Engineer: This site on a DUF7296 domain-containing protein mixes acidic loops with tyrosines and aliphatic side chains, so a nanobody must accommodate both charge and hydrophobic surface.

The target sequence is: MYFTFYQSNPGGFTIVNDSVCDVVIIETDTADQANKKAEEIGIYFDGCSTGNDCPCCGDRWDAQYSDDKGTEEPELYGVPVYEVKSGLFRSQAYIYHLDGTKEVVNFRDN

The starting nanobody is: QVQLVESVGGLVQPGDSLRLSCAASGPDSSKMVIAWFRQVPGKEREFVSHIFLRFMIEYADSVEGRFTISRDSAKRTVYLQMNTLAPEDTAAYYCAAMEMRLGLEVRPENIDSWGQGTLVTVSS

The two are predicted to dock like this:
């Protein structure tokens, strides 16, 4: 199942590097496994409480709830990423497949 | 299915503030659009506000600048802070949930789950 992690922009910016970007999608069997894999990739949760994010701006990332089921395909806002015509201000997604491969999907610019 | 529980409403005077809450439970409840609607007897349900996660927020023109929607992910709760209340804000307020999907409008016919509603009365 695929679990979508949306990055907010505390401080007015998003983090983009080889491991994370606007949207990170992780394929695992459970939500708890997705959260664990996300942390291994460099995603951090509870950023305001841990001092990684400013409380005035909110957390950069939100964890999946343990009862979240995910989706059969990688999705952006409820639509399979391969069918998205416009990313609605999202530039790209990184997809971490269960077999260990990483895929990059670019959404339409401006 | 997603279940929605609204806070108790109230009777207030013009200019007062009131905060409503909507607790959402069930699988994938964190991934739904949560909306507030309101209804005056004899009229259709009117859109008030919606939120997805903590960042995709919209307001009806009639409440923009006075009402604020927010989300506490840890408590699985969405709040509607209603400031500068006026008699025309008197209505039954409903929490609603729908699937997040690009191109799907927040309208009553697209709502998957409704709360029972809570009455807000602003005295004249």
């Amino acid at each position: 199942m695929y679990f979508t992690f949306y990055q907010s922009n505390p401080g007015g910016f998003t983090i983009v590097n080889d491991s994370v970007c606007d949207v990170v999608i992780i394929e695992t069997d459970t939500a708890d496994q997705a959260n664990k894999k996300a942390e291994e990739i460099g995603i951090y949760f509870d950023g305001c409480s841990t001092g990684n994010d400013c409380p005035c701006c909110g957390d950069r990332w939100d964890a999946q709830y343990s009862d979240d089921k995910g989706t059969e395909e990688p999705e952006l806002y409820g639509v399979p990423v391969y069918e998205v015509k416009s990313g609605l201000f999202r530039s790209q997604a990184y997809i971490y497949h269960l077999d260990g491969t990483k895929e990059v999907v670019n959404f339409r610019d401006n | 299915q997603v279940q929605l529980v609204e806070s108790v409403g109230g009777l207030v005077q013009p200019g007062d503030s009131l905060r409503l809450s909507c607790a959402a439970s069930g699988p994938d409840s964190s991934k739904m659009v949560i909306a507030w609607f309101r209804q005056v007897p004899g009229k259709e349900r009117e859109f008030v506000s919606h939120i997805f996660l903590r960042f995709m927020i919209e307001y009806a023109d009639s409440v923009e600048g006075r009402f604020t929607i927010s989300r506490d992910s840890a408590k699985r709760t969405v709040y509607l802070q209603m400031n500068t209340l006026a008699p025309e804000d008197t209505a039954a307020y409903y929490c609603a949930a729908m699937e997040m999907r690009l191109g799907l409008e927040v309208r009553p016919e697209n709502i998957d789950s409704w709360g029972q509603g809570t009455l807000v009365t602003v005295s004249s």

Numbering runs sequentially along each chain, with no antibody scheme. How do they meet?

Analyst: The binder's CDR1 lies along target Y65, D68 and K69. CDR2 reaches target Y6, D59, D62 and Y77, and CDR3 meets target Y77, V79 and L88. All structures and outcomes here are model predictions, and experiments might disagree.

Engineer: Each mutant is compared with the baseline, the best design so far. What do binder substitutions D28P and L53P do?

Analyst: Predicted affinity is far lower. In the baseline, D28 hydrogen-bonds to target K69's backbone and L53 rests against target Y6. The mutant cannot be placed reliably, so its contacts are unknown. Proline may distort either loop.

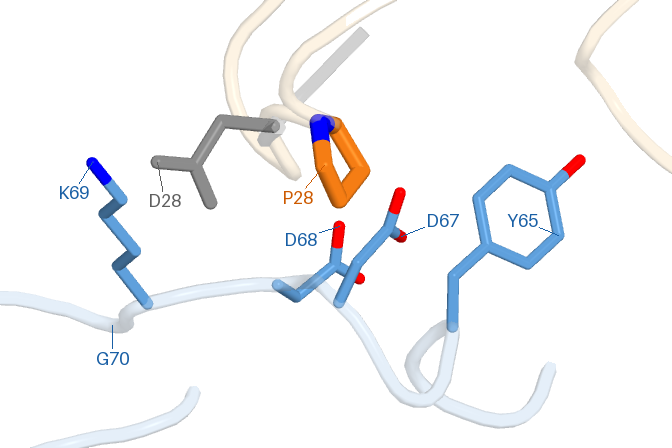
D28P, with the mutant overlaid on the earlier pose near target Y65, D68 and K69, shows the old side chain in gray, the new in orange and target residues in blue. Only one of the repeated predictions is pictured each time, with dashes for its possible hydrogen bonds; the discussion ignores those that don't recur across predictions.

Engineer: What about S30T with M56L?

Analyst: Predicted binding is improved, and this becomes the baseline. In CDR1, T30 keeps serine's contact with target Y65 and hydrogen bond to D68. In CDR2, L56 touches target L88 as well as Y77. Branched leucine may fill that hydrophobic patch better, though either substitution could contribute.

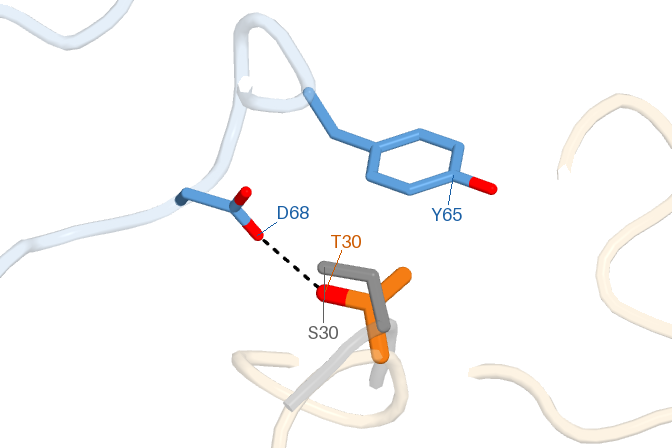
S30T is shown with target Y65 and D68.

Engineer: And M32R with R54K?

Analyst: This is a better predicted binder, so both carry forward. K54 preserves arginine's hydrogen bond to target D59's backbone and salt bridge with D62, and adds a hydrogen bond to S8. Binder position 32 has no stable contact either way, although extra positive charge may suit this acidic target.

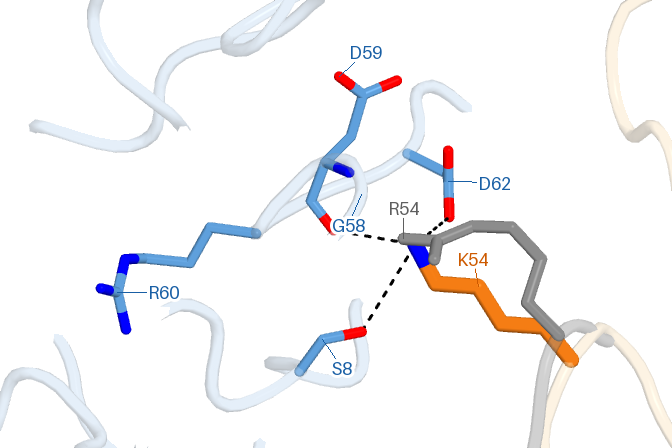
R54K is shown with target S8, D59 and D62.

Engineer: How do D28N and L56D fare?

Analyst: They are predicted to diminish binding sharply. N28 keeps the bond to target K69's backbone and removes a like charge near D68, but gives up packing against K69. D56 leaves target Y77 and L88, and binder K54 loses target S8. A carboxylate probably suits that hydrophobic patch poorly.

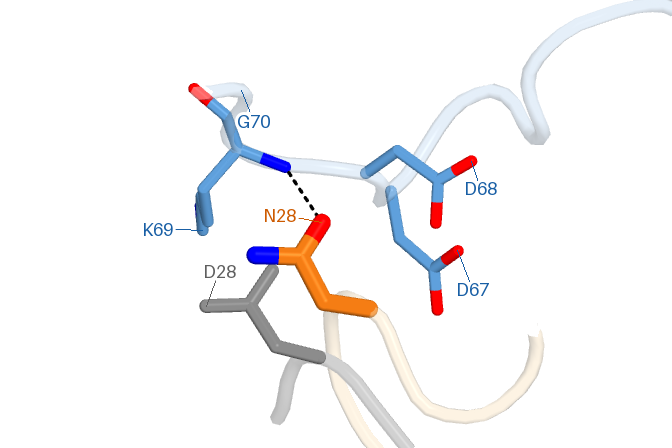
D28N is shown with target D68 and K69.

Engineer: What happens with S29I and D112E?

Analyst: Predicted affinity is higher, making this the new baseline. Where serine made no lasting contact, I29 lies against target Y65, plausibly burying hydrophobic surface. CDR3 position 112 stays off the interface. Binder K31 trades target Q64 and D68 for G70, and framework R71 gains a hydrogen bond to target Y65.

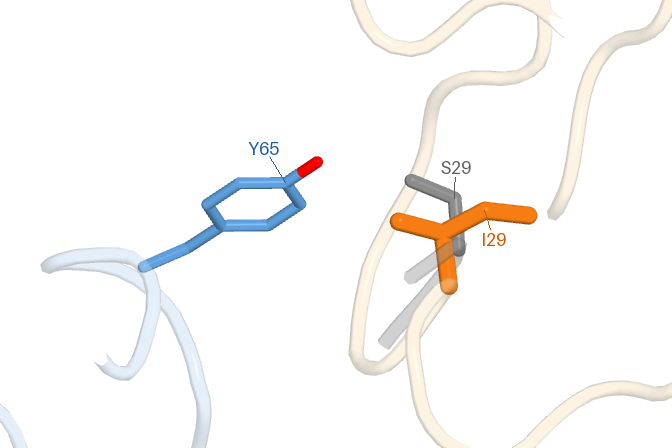
S29I is shown with target Y65.

Engineer: What of M100R and R101K, in CDR3?

Analyst: Predicted binding is reduced, so the baseline stays. R100 replaces methionine's packing against target Y77 with a hydrogen bond to its backbone, and K101 loses arginine's faint contacts. Binder L53 and F55 gain Y77, but F52 loses target Y6 and R71 its bond to Y65. The tyrosine may prefer a nonpolar neighbor at 100.

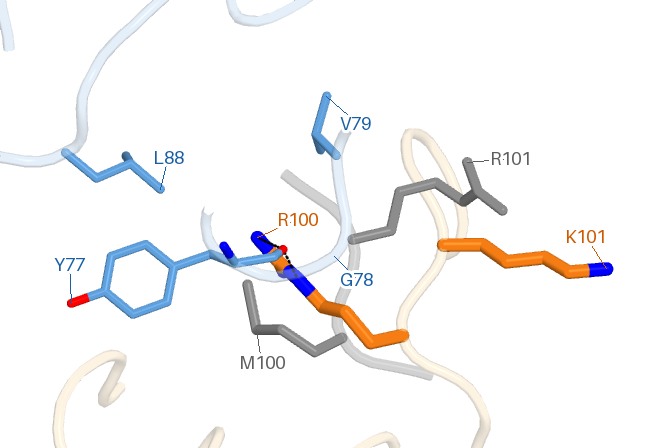
M100R and R101K are shown with target Y77, G78, V79 and L88.

Engineer: Suppose we take L56M and L102Y?

Analyst: That is a poorer predicted binder. M56 keeps target Y77 but loses L88. Y102 retains the backbone-to-backbone hydrogen bond with Y77 and touches L88, but gives up leucine's packing against target Y77, V79 and V84. Both seem to cover the patch less fully.

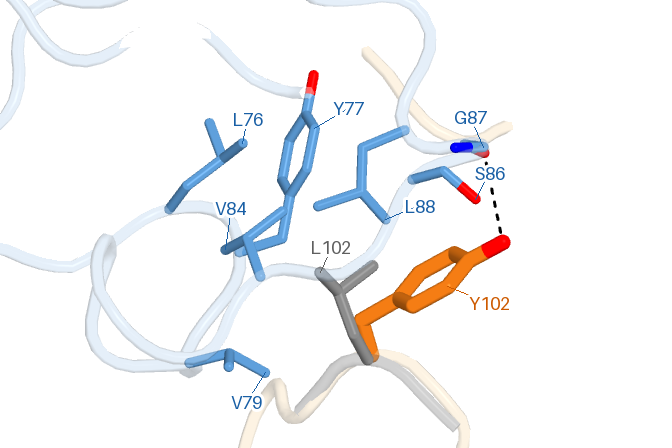
L102Y is shown with target Y77, V79, V84 and L88.

Engineer: And K54R with L56G?

Analyst: Predicted affinity is much lower. R54 forms salt bridges with both target D59 and D62, though lysine's backbone bond goes. G56 has no side chain to reach target Y77 and L88, a loss the added charge pairing apparently cannot offset.

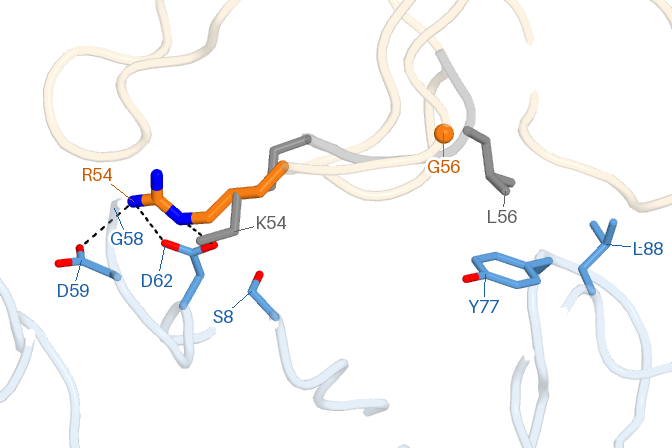
K54R and L56G are shown with target D59, D62, Y77 and L88.

Engineer: How about D28F and L102F?

Analyst: Predicted binding is greatly reduced. F28 still touches target K69 but loses the hydrogen bond, and binder K31 leaves target G70. F102 meets target Y77, V79, S86 and L88, yet loses V84 and the backbone bond to Y77. The rings may displace both loops.

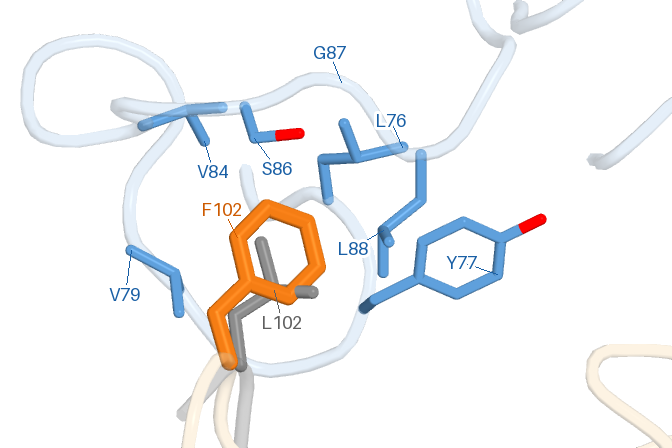
L102F is shown with target Y77, V79, V84, S86 and L88.

Engineer: What comes of L56V and R101M?

Analyst: The pair is predicted to diminish binding. V56 still touches target Y77 and L88, and M101 grazes target Y77, G78 and V79 just as arginine does. The contacts do not explain the drop.

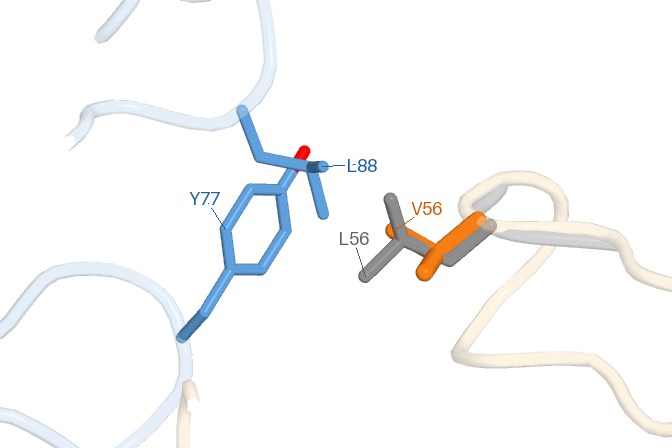
L56V is shown with target Y77 and L88.

Engineer: And L53F with L102G?

Analyst: This is a far poorer predicted binder. F53 shifts from target Y6 to D62. G102 only brushes target V79, losing leucine's packing and the backbone bond to Y77. Hydrogen bonds from binder T30 to target D68 and binder R71 to target Y65 also vanish, suggesting a wider shift.

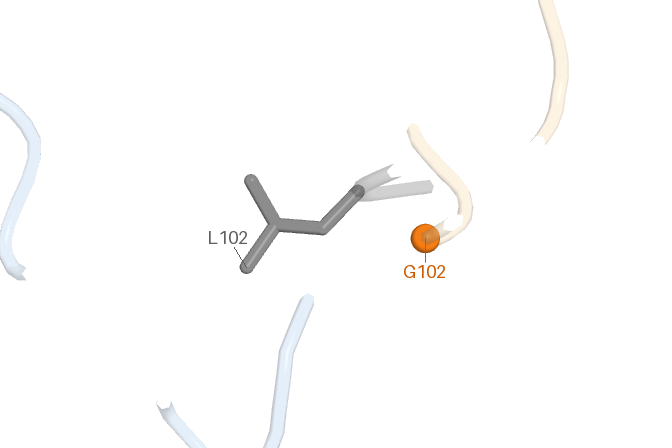
L102G is shown with the old binder overlaid on the new pose, where no target residue is near enough to draw.

Engineer: What do F55W and L56I give?

Analyst: Predicted affinity is far lower. W55 retains target Y6 and S8, while I56 keeps Y77 but loses L88. Binder F52 loses target Y6, R71 loses its bond to Y65, and K54 swaps its bond to D59's backbone for a salt bridge. The altered shapes may reseat CDR2.

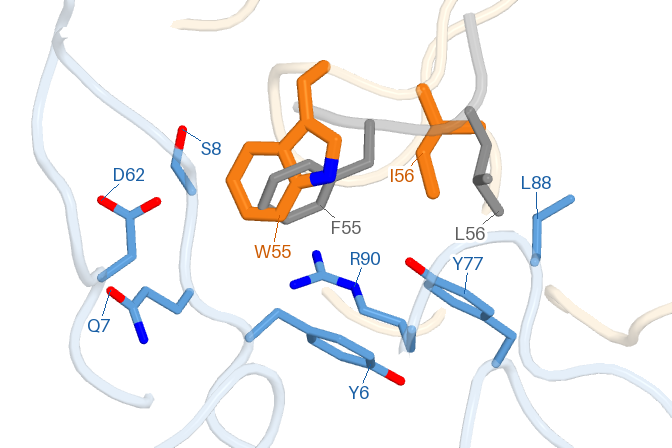
F55W and L56I are shown with target Y6, S8, Y77 and L88.

Engineer: What about F55M with L102G?

Analyst: Predicted binding is reduced. M55 keeps target Y6 and exchanges S8 for Y77. G102 holds the backbone bond to Y77 this time but loses leucine's packing, and binder L56 loses target L88. That surviving bond may be why the drop is smaller than with L53F and L102G.

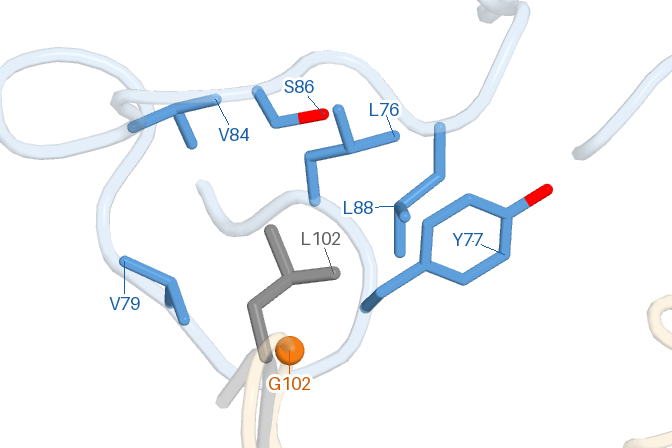
L102G is shown with target Y77, V79, V84 and L88.

Engineer: And T30S with L56Q?

Analyst: They are predicted to diminish binding greatly. S30 keeps threonine's contacts with target Y65 and D68, while Q56 touches Y77 but not L88. Binder K54 rearranges against target D59 and D62, and R71 loses its bond to Y65. A polar amide probably fits the patch poorly.

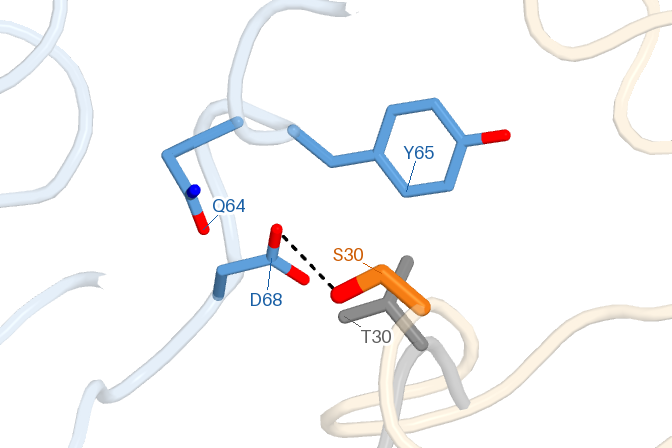
T30S is shown with target Q64, Y65 and D68.

Engineer: What if T30S comes with K54S?

Analyst: Predicted affinity is much lower. S30 again keeps its contacts, though binder K31 loses packing against target G70. S54 hydrogen-bonds to target D62 but forfeits the salt bridge and the bond to D59's backbone. This acidic loop likely favors a long, positive side chain.

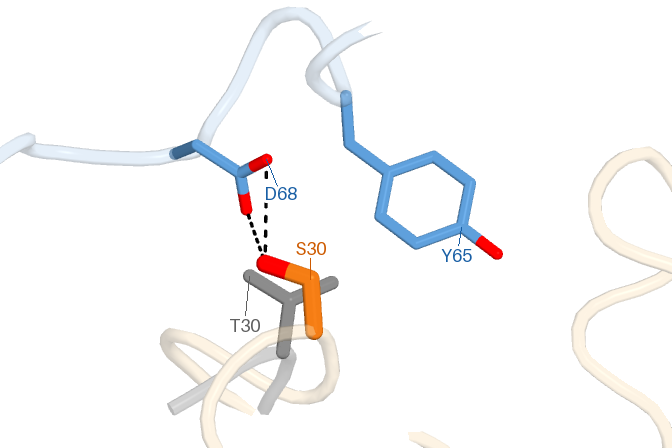
T30S is shown with target Y65 and D68.

Engineer: How do F55N and R101M fare?

Analyst: Predicted binding is greatly reduced. Baseline F55 rests against target Y6 and S8, and R101 only skims the target. The mutant has no trustworthy pose to inspect. Since R101M leaves the pose intact alongside L56V, losing the ring is the likelier cause, though that is an inference.

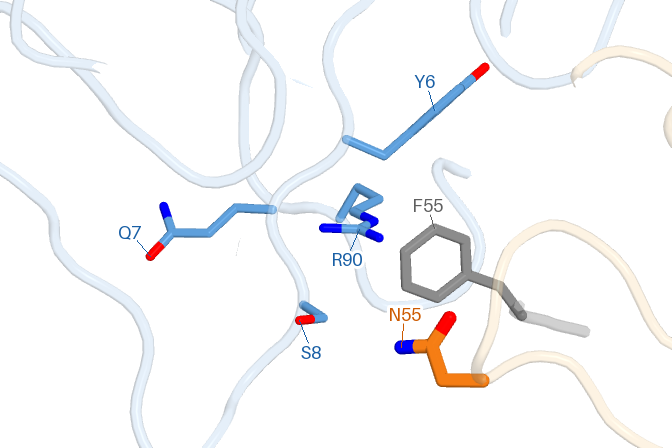
F55N is shown with target Y6, Q7, S8 and R90.

Engineer: Which design comes out best?

Analyst: The one carrying S29I, S30T, M32R, R54K, M56L and D112E. It is a far better predicted binder than the start, with a confidently modelled interface.

Its sequence is: QVQLVESVGGLVQPGDSLRLSCAASGPDITKRVIAWFRQVPGKEREFVSHIFLKFLIEYADSVEGRFTISRDSAKRTVYLQMNTLAPEDTAAYYCAAMEMRLGLEVRPENIESWGQGTLVTVSS

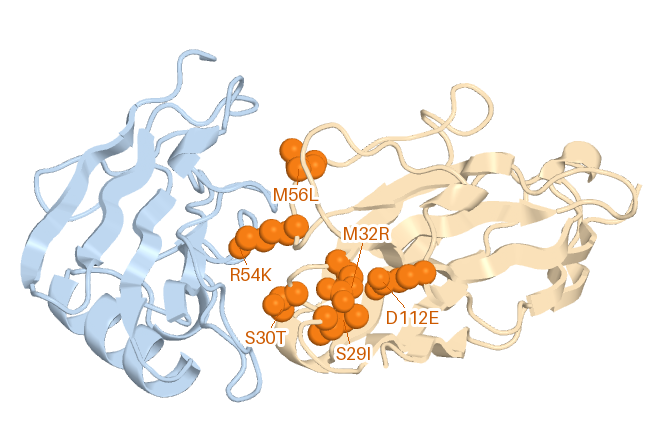
The final complex shows the target in pale blue, the binder in pale orange and side chains changed from the start as orange spheres.

Engineer: So what does this target want from a binder?

Analyst: Substitutions came in pairs, so individual credit is uncertain. The predictions favor leucine at binder 56 and 102, with M100, against the patch formed by target Y77, V79, V84 and L88, plus the backbone bond from 102 to Y77. They favor hydrophobic F52, L53 and F55 against target Y6, and lysine at 54 facing target D59 and D62. Around target Y65 they favor hydrophobic I29 and hydroxyl-bearing T30, supported by framework R71, S73 and R76, the last pairing with target D67. Binder D28 and K31 hold the backbone of target K69 and G70.

They disfavor designs with polar, smaller or differently shaped residues at 56, rings or glycine at 102, an uncharged 54, or replacements for L53 and F55. Every mutant replacing D28 is also a poorer predicted binder, despite that aspartate's like charge beside target D68.